Q: The target is the ribosomal silencing factor RsfS from an unclassified member of the Acidobacteriota, and the binder is a nanobody, numbered sequentially rather than by an antibody scheme.

Target: MTETLALAIAAARDKKAEGLVALDLREVSSFTDYFLICHGRNSRHVQAIAASVEEVLGRRRIRPRHVEGFRHAEWVLLDYTDFVVHVFGRERRTFLQLERLWGDAPRLDTPEATVDSPGDRAIDNRSTPH

Starting design: DVQLVESGGGLVQPGGSLRLSCAASGFSSRFSGLGWFRQAPGKEREFIGAIHWSGGSTYYADSEQGRFTISRDNSKNTLYLQMNSLRPEDTAVYYCAKSVLFGPGQTAPEDYDYWGQGTLVTVSS

This is the structural model for those sequences.
């Protein structure tokens, strides 16, 4: 896990991003190395998470090469070339389809160090648990 | 802000041809796919085909029989659907759709995140 990815994870957690998962794509994709996937409760929360990632990385002069979906806030994509941040809204269906496409990719360890949520299983919903 | 605007629909005789356009405004991701669906009266939206935006690879519905061709013009940010040998059963509203992250097997409407308003194609004598 790169230092830049770790900063992005921390920025998302600072805004209480839910269901945070980091996928290692280096053995399954040639166009990026990692996905960081999370969701917000509503459109404003999605925007706050995405803005936090941009702001934190921006203080290190790290800018995304492409940002998509920020105003609509149903799926915000931040393309940092070596990794991509996905912040979903109520698109649990879209999230499940994304994990279905890359469901076999190794997960990076993203401990919930700053969150006291022992019953929160959003990250364990990475596959259809039914 | 992503907007998709279809144009080029209208009345055409059986055996005729039409070219539909979809103007895509806003930022495009190297991960995006753009595609065409249609919806005949009383039916569900039917996948026609899609293109991976950065690479240009095209994918068509298994039922497609070679009468329709999808292409793009990256300089104009425009997706096209060339329809040939049109038949009355091709009468439908044609929709342009965008997937933020495009992958193989995305043939269902729920795989697409942004939609245009649609353009009506009527094939009749």
């Amino acid at each position: 896990m790169t230092e830049t990815l770790a900063l992005a994870i921390a920025a998302a957690r600072d805004k209480k991003a839910e269901g945070l998962v980091a996928l290692d794509l280096r053995e399954v994709s040639s166009f990026t190395d990692y996905f960081l996937i999370c969701h917000g409760r509503n459109s404003r929360h999605v925007q706050a998470i995405a803005a936090s990632v941009e702001e934190v990385l921006g203080r290190r002069r790290i800018r995304p090469r492409h940002v998509e979906g920020f105003r609509h806030a149903e799926w915000v994509l931040l393309d940092y070339t070596d990794f991509v941040v996905h912040v979903f809204g109520r698109e649990r269906r879209t999230f499940l389809q994304l994990e279905r496409l890359w469901g076999d990719a190794p997960r990076l360890d993203t401990p919930e160090a700053t969150v006291d949520s022992p019953g929160d299983r959003a990250i364990d919903n990475r596959s259809t648990p039914h | 802000d992503v907007q998709l605007v279809e144009s080029g629909g209208g009345l055409v005789q059986p055996g005729g041809s039409l070219r539909l356009s979809c103007a895509a405004s806003g930022f495009s991701s190297r991960f995006s796919g753009l595609g065409w669906f249609r919806q005949a009266p009383g039916k569900e939206r039917e996948f026609i085909g899609a293109i991976h935006w950065s690479g240009g690879s095209t994918y068509y519905a298994d039922s497609e029989q070679g009468r329709f061709t999808i292409s793009r013009d990256n300089s104009k940010n425009t997706l096209y659907l060339q329809m040939n040998s049109l038949r009355p059963e091709d009468t439908a509203v044609y929709y342009c759709a965008k997937s933020v992250l495009f992958g193989p097997g995305q043939t269902a409407p729920e795989d697409y995140d942004y939609w245009g308003q649609g353009t009506l194609v009527t094939v009749s004598s």

How does this design sit on the target?

A: It has no reliably predicted position. All structures and binding effects here are computed, not measured in a laboratory.

Q: Then binder Gly103, in the CDR3 loop, has no dependable contacts. Does Gly103Tyr impair binding?

A: No, predicted binding improves greatly, making this the best design so far. Tyr103 rests against target Leu96 and Leu101. Glycine has no side chain, so the added ring probably anchors the loop by covering these hydrophobic residues.

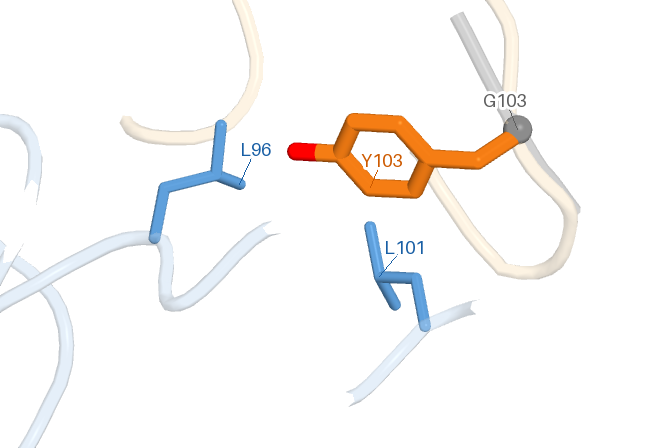
Gly103Tyr is shown with the old residue in gray, the new side chain in orange, and target Leu96 and Leu101 in blue. Throughout, dashed lines are the polar contacts of just the one model drawn; the discussion ignores those that don't recur across predictions.

Q: Binder Arg30, in CDR1, forms a salt bridge with target Asp79, hydrogen-bonds to the target's Phe31 backbone and lies against its like-charged Arg65. In CDR3, Glu110 grazes target Arg92, while Asp113 pairs with that arginine and touches target Trp75. Are Arg30Met, Glu110Tyr and Asp113Thr together likely to be harmful?

A: Yes, likely very harmful. The binder can no longer be placed with confidence. Losing two salt bridges is a plausible cause, though no single mutation can be blamed.

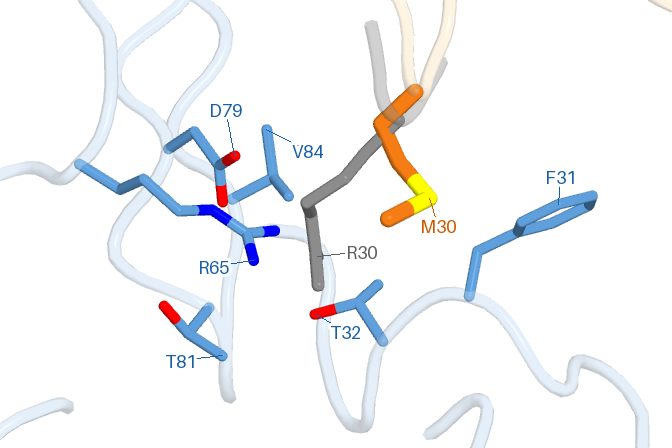
Arg30Met is shown with target Phe31, Arg65, Asp79 and Thr81.

Q: Binder Phe31, in CDR1, lies against target Leu77, Asp79 and Val84. Assume Phe31Glu is introduced. Is binding predicted to drop?

A: Yes, it is predicted to drop sharply, leaving no dependable binding arrangement. Glutamate would put a negative charge beside Asp79 and two hydrophobic side chains, probably a poor substitute for the ring.

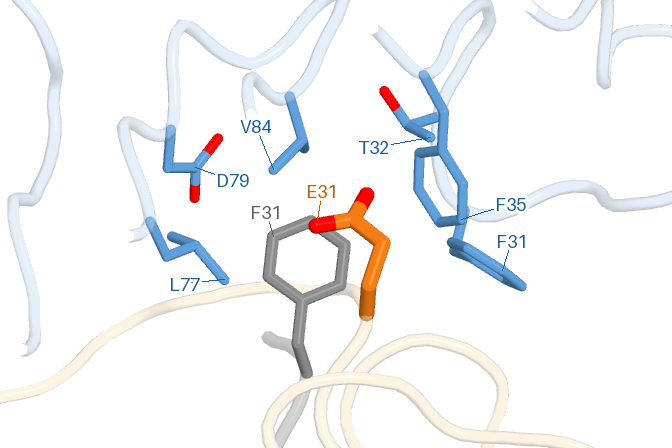
Phe31Glu is shown with target Leu77, Asp79 and Val84.

Q: Binder Val100, in CDR3, sits on the target's strand residues Glu68, Trp75 and Leu77. Does Val100Ile weaken or strengthen the association?

A: It weakens the predicted association greatly. Ile100 touches the same three residues, while binder Val2 loses contact with target Glu68. These contacts do not explain so large a loss.

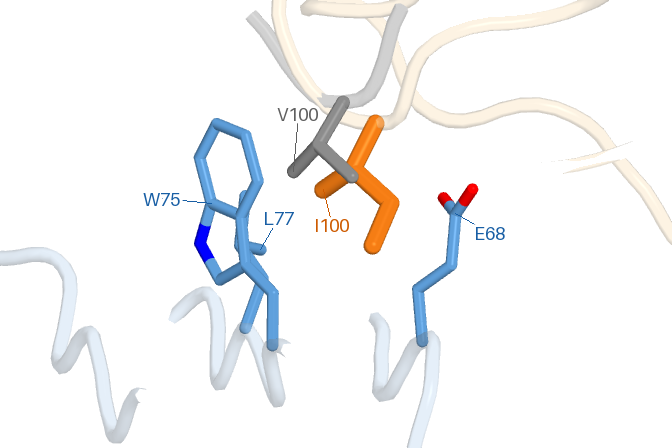
Val100Ile is shown with target Glu68, Trp75 and Leu77.

Q: Binder Tyr114, at the end of CDR3, leans on target His72. Does the nanobody bind better with Tyr114Arg?

A: No, it is predicted to bind worse. Arg114 hydrogen-bonds to His72, but binder Val2 and Ser28 lose their contacts with target Glu68. Binder Asp113 also leaves target Trp75 and lies near the like-charged Glu68. Those changes seem to outweigh the new bond.

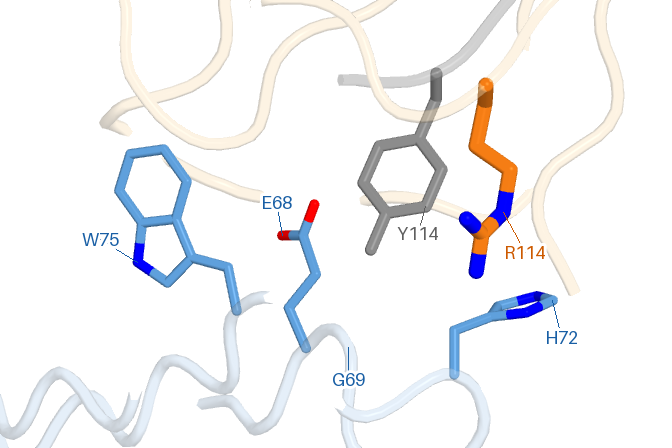
Tyr114Arg is shown with target Glu68, His72 and Trp75.

Q: Binder Gly26, in CDR1, only brushes target His66 and Glu68. Quick check on Gly26His: gain, loss, or wash?

A: A large predicted loss, with the binder's placement now uncertain. Such faint contacts cannot account for it. The loop may need a backbone shape that glycine adopts more easily than histidine.

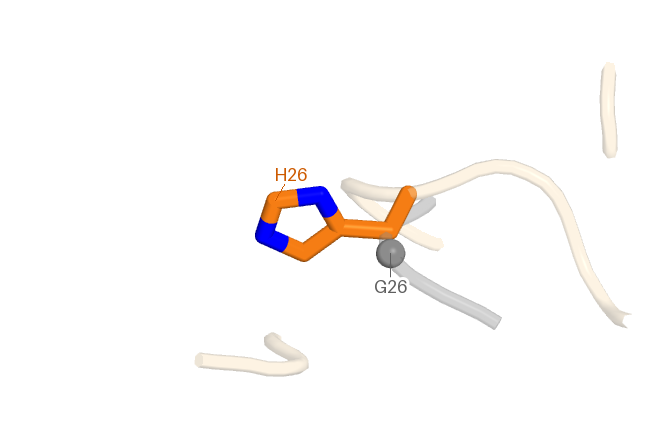
Gly26His is shown with no target residue near enough to draw.

Q: The binder's own Leu101, in CDR3, touches target Trp75 and Leu98. Does Leu101Met impair binding?

A: No, modelled binding improves, and Met101 joins Tyr103 in the best design so far. Methionine keeps the Trp75 contact and exchanges Leu98 for target Phe35 and His86, perhaps because its flexible, unbranched chain reaches the strands more easily. Elsewhere, a few contacts lapse, but binder Tyr103 gains target Trp75, and binder Asp111 gains a backbone hydrogen bond to target Arg92 and contact with target Phe95.

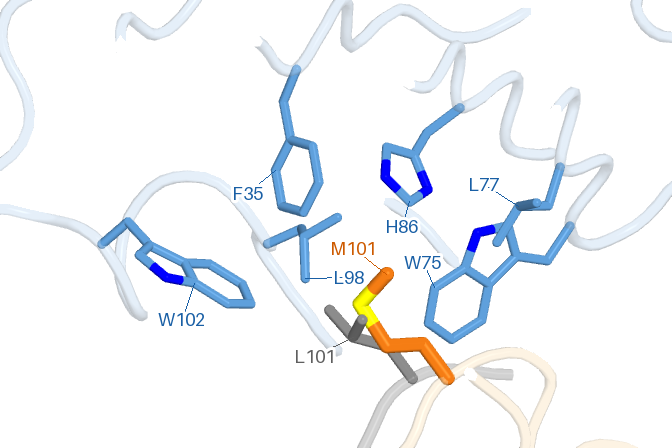
Leu101Met is shown with target Phe35, Trp75, His86 and Leu98.

Q: Binder Phe31 now touches the target's Phe31 as well as Leu77, Asp79 and Val84. Binder Asp113 pairs with target Arg92, and binder Tyr114 meets target His72. Is combining Phe31Tyr, Asp113Glu and Tyr114Leu likely to be harmful?

A: Yes, likely severely so, and no convincing complex emerges. An added hydroxyl or a longer acid could upset a close fit, as could losing the ring at 114, but their effects cannot be separated here.

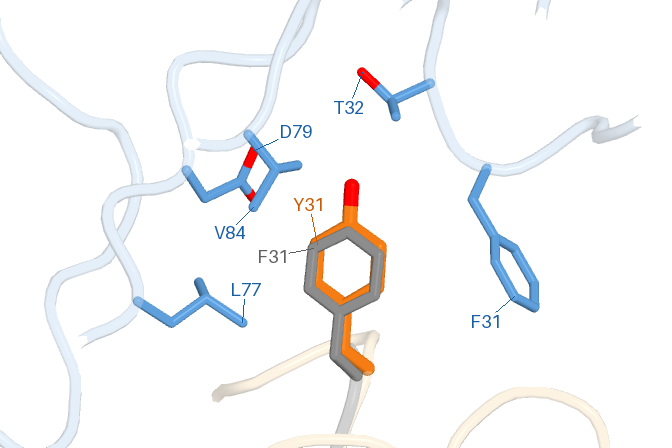
Phe31Tyr is shown with target Phe31, Leu77, Asp79 and Val84.

Q: Binder Val100 still rests on target Glu68, Trp75 and Leu77. Assuming Val100Arg is introduced, is binding predicted to drop?

A: Yes, a steep drop is predicted. Arg100 touches Glu68 and Trp75 and hydrogen-bonds to the latter's backbone, but leaves Leu77 and approaches the target's positive Arg92. The binder shifts, and its Tyr103 loses target Trp75 and Leu96. A long, charged side chain appears ill suited to this partly hydrophobic spot.

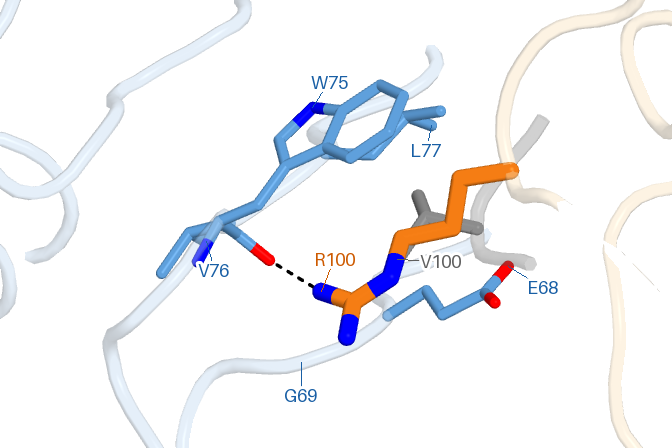
Val100Arg is shown with target Glu68, Trp75 and Leu77.

Q: Returning to binder Phe31, which covers target Phe31, Leu77, Asp79 and Val84, does Phe31Thr weaken or strengthen the association?

A: It weakens the computed association substantially. Thr31 retains target Phe31 and Leu77 but misses Asp79 and Val84, suggesting that it is too small to fill the ring's place.

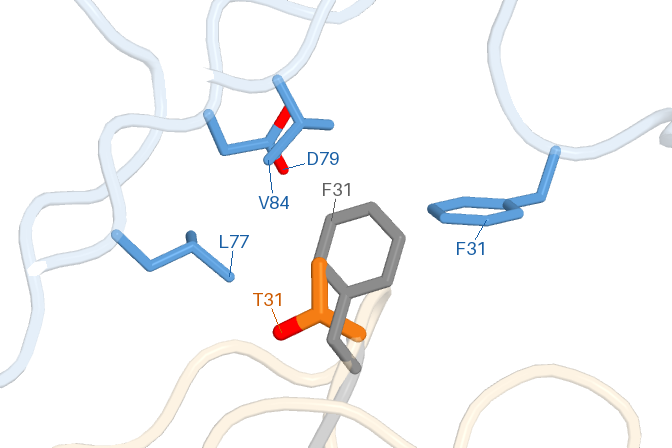
Phe31Thr is shown with target Phe31, Leu77, Asp79 and Val84.

Q: Binder Ser29, in CDR1, just skims target Glu68. Is binding better with Ser29Tyr?

A: No, it is predicted to be about the same, so the mutation is not kept. Tyr29 finds no lasting partner on the target, which probably leaves its ring with little to contribute.

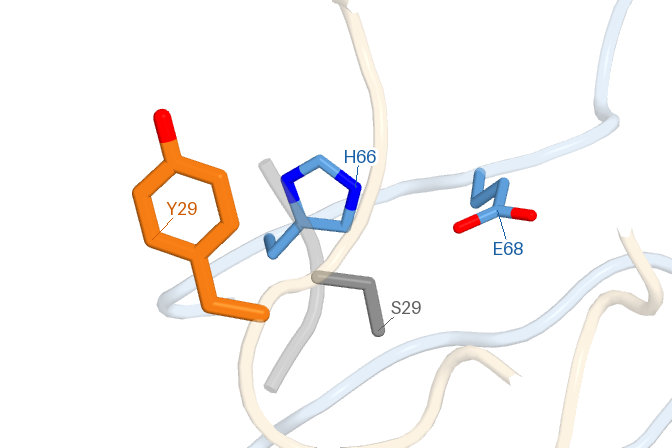
Ser29Tyr is shown with target His66 and Glu68.

Q: And Ser29Met, replacing that same serine beside target Glu68: gain, loss, or wash?

A: A predicted wash, and the serine stays. Met29 also makes no consistent contact. Binder Val2 and Arg30 pick up contacts with target Glu68 and Arg65, respectively, without evident benefit.

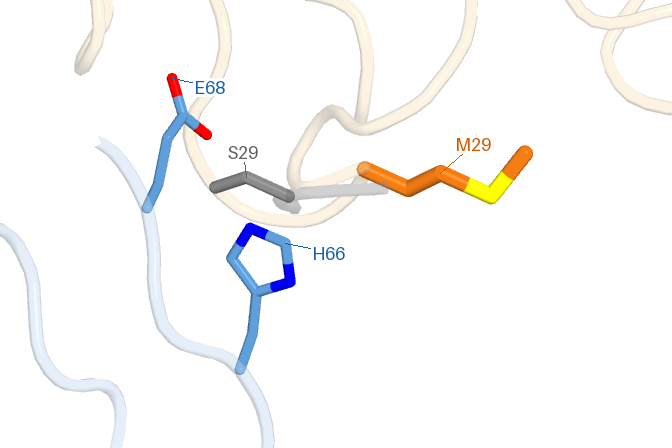
Ser29Met is shown with target His66 and Glu68.

Q: Binder Lys98, in CDR3, forms a salt bridge with target Glu68. Binder Phe31 covers the patch around target Leu77, and binder Tyr114 touches target His72. Do Phe31Lys, Lys98Arg and Tyr114Ser together impair binding?

A: Yes, predicted binding is badly impaired, and the mutant has no clear position on the target. Removing two aromatic rings and placing a charge on a largely hydrophobic patch could explain this. The effect of Lys98Arg alone remains unknown.

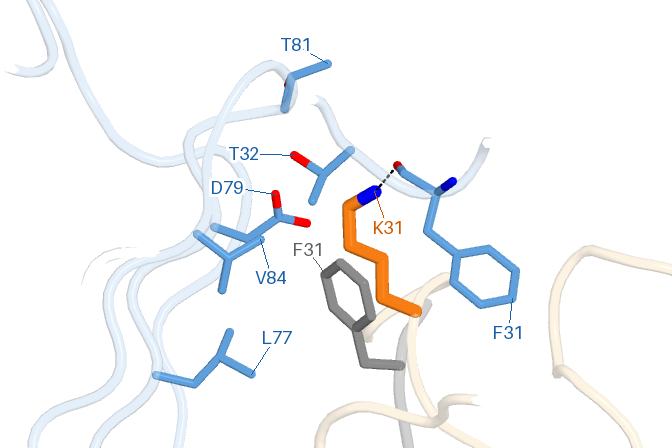
Phe31Lys is shown with target Phe31, Leu77, Asp79 and Val84.

Q: Binder Asp113 has its salt bridge to target Arg92. Is Asp113Asn alone likely to be harmful?

A: Yes, likely very harmful. Asn113 makes only glancing contact with target Trp75 and Arg92, and neighboring contacts disappear, including the backbone hydrogen bond from binder Asp111 to Arg92. Since asparagine is similar in size but neutral, the negative charge is probably what matters.

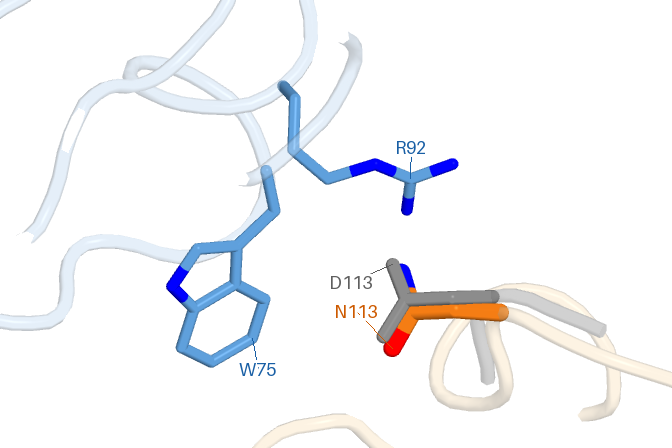
Asp113Asn is shown with target Trp75 and Arg92.

Q: Binder Tyr103 lies against target Trp75, Leu96 and Leu101. Suppose Tyr103Val is introduced. Is binding predicted to drop?

A: Yes, it is predicted to fall a long way. Val103 keeps only target Leu101, and binder Asp111 loses target Phe95. Valine is hydrophobic but seems too short to cover this surface.

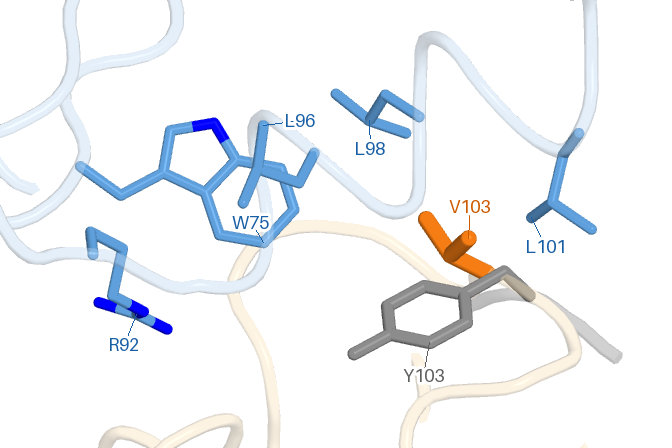
Tyr103Val is shown with target Trp75, Leu96 and Leu101.

Q: Binder Ser28, in CDR1, has only slight contact with target His66. Does Ser28Leu weaken or strengthen the association?

A: It is predicted to do neither, and is not carried forward. Leu28 has no persistent target contact, so the position appears peripheral. Binder Asp1 gains a hydrogen bond to target His72, and binder Phe27 meets His66, with no clear net effect.

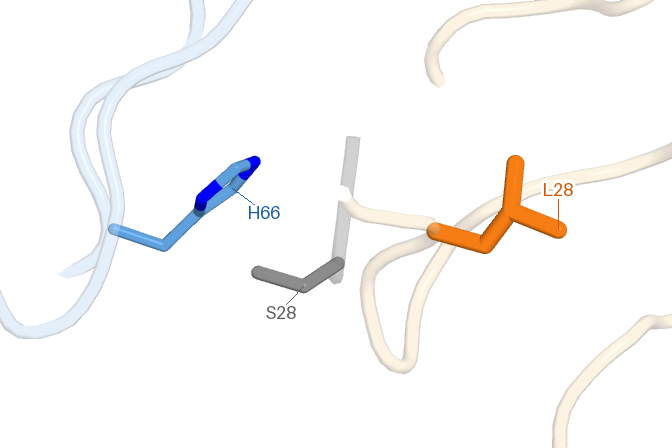
Ser28Leu is shown with target His66.

Q: Binder Arg30, though near target Arg65, pairs with target Asp79 and hydrogen-bonds to the backbone of target Phe31 and Thr81. Binder Val100 touches target Glu68, Trp75 and Leu77, and binder Tyr114 touches target His72. Is binding better with Arg30Lys, Val100Leu and Tyr114Asp?

A: No, it is expected to be far worse, with no trustworthy placement. Lysine may not reproduce arginine's spread of hydrogen bonds, leucine branches differently from valine, and aspartate might repel target Glu68. Any of these could contribute.

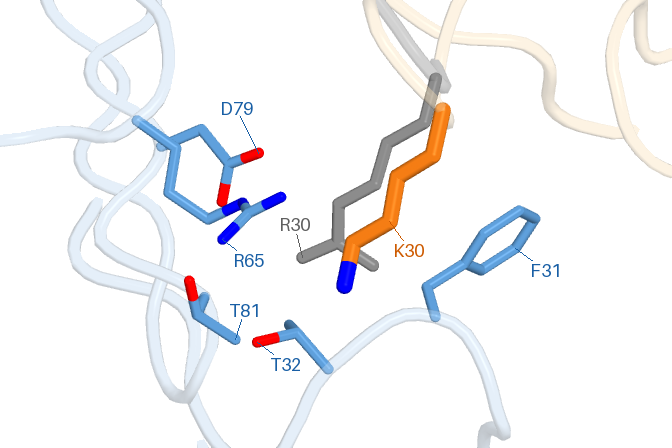
Arg30Lys is shown with target Phe31, Arg65, Asp79 and Thr81.

Q: Binder Ser29 grazes target Glu68, binder Val100 sits on target Glu68, Trp75 and Leu77, and binder Tyr103 covers target Trp75, Leu96 and Leu101. Ser29Asn, Val100Ile and Tyr103Ile together: gain, loss, or wash?

A: A predicted gain, and this mutant becomes the best design so far. Asn29 hydrogen-bonds to Glu68, Ile100 keeps valine's partners, and Ile103 settles against the target helix at Gln97, Leu98 and Leu101. Binder Tyr114 trades target His72 for a hydrogen bond and packing with Glu68. Binder Asp111 gains a hydrogen bond to Gln97, although it and binder Glu110 lose target Phe95.

The added hydrogen bonds and the fit against the helix may explain the gain, but no mutation can take the credit alone. Val100Ile by itself is strongly unfavorable in an earlier design, so its cost is either outweighed here or dependent on its neighbors.

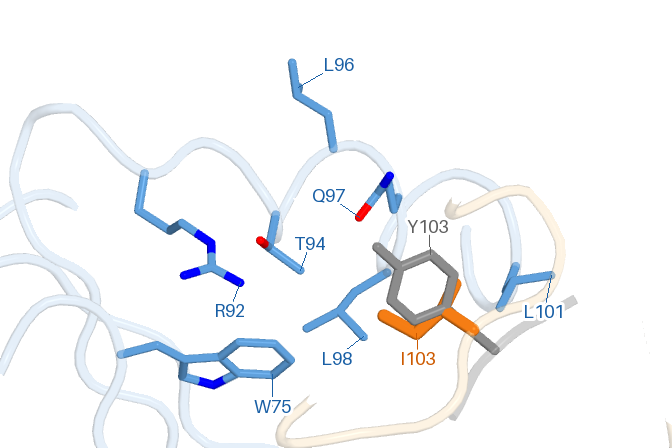
Tyr103Ile is shown with target Trp75, Leu96, Gln97, Leu98 and Leu101.

Q: Which design is best overall?

A: That mutant, which differs from the start by Ser29Asn, Val100Ile, Leu101Met and Gly103Ile. It is predicted to bind far better than the starting design, with a confidently modelled interface.

Final design: DVQLVESGGGLVQPGGSLRLSCAASGFSNRFSGLGWFRQAPGKEREFIGAIHWSGGSTYYADSEQGRFTISRDNSKNTLYLQMNSLRPEDTAVYYCAKSIMFIPGQTAPEDYDYWGQGTLVTVSS

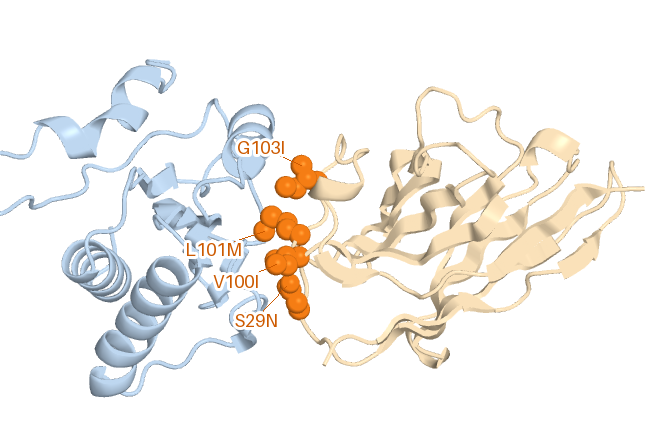
The final complex is shown with the target in pale blue, the binder in pale orange, and side chains that differ from the start as orange spheres.

Q: What does this target want from a binder?

A: The predictions favor well-fitted hydrophobic side chains over the target's strands and adjoining helix. That means phenylalanine at binder position 31 against target Phe31, Leu77 and Val84, and flexible methionine at 101 reaching target Phe35, Trp75 and His86. Position 100 suits valine against target Trp75 and Leu77, or isoleucine in the final combination. Position 103 needs enough bulk to cover the surface around target Leu101, supplied by tyrosine or, in that same combination, isoleucine.

Around this core, they favor complementary charges: binder Arg30 with target Asp79, binder Lys98 with target Glu68, and binder Asp113 with target Arg92, though only the last is tested by a single mutation. Binder Asn29 and Tyr114 add hydrogen bonds to target Glu68.

On the binder, the predictions argue against a small or charged residue at 31, arginine at 100 or 114, glycine or valine at 103, losing the charge at 113, and histidine in place of Gly26. Extra hydrophobic bulk at 28 or 29 is tolerated but brings no predicted benefit.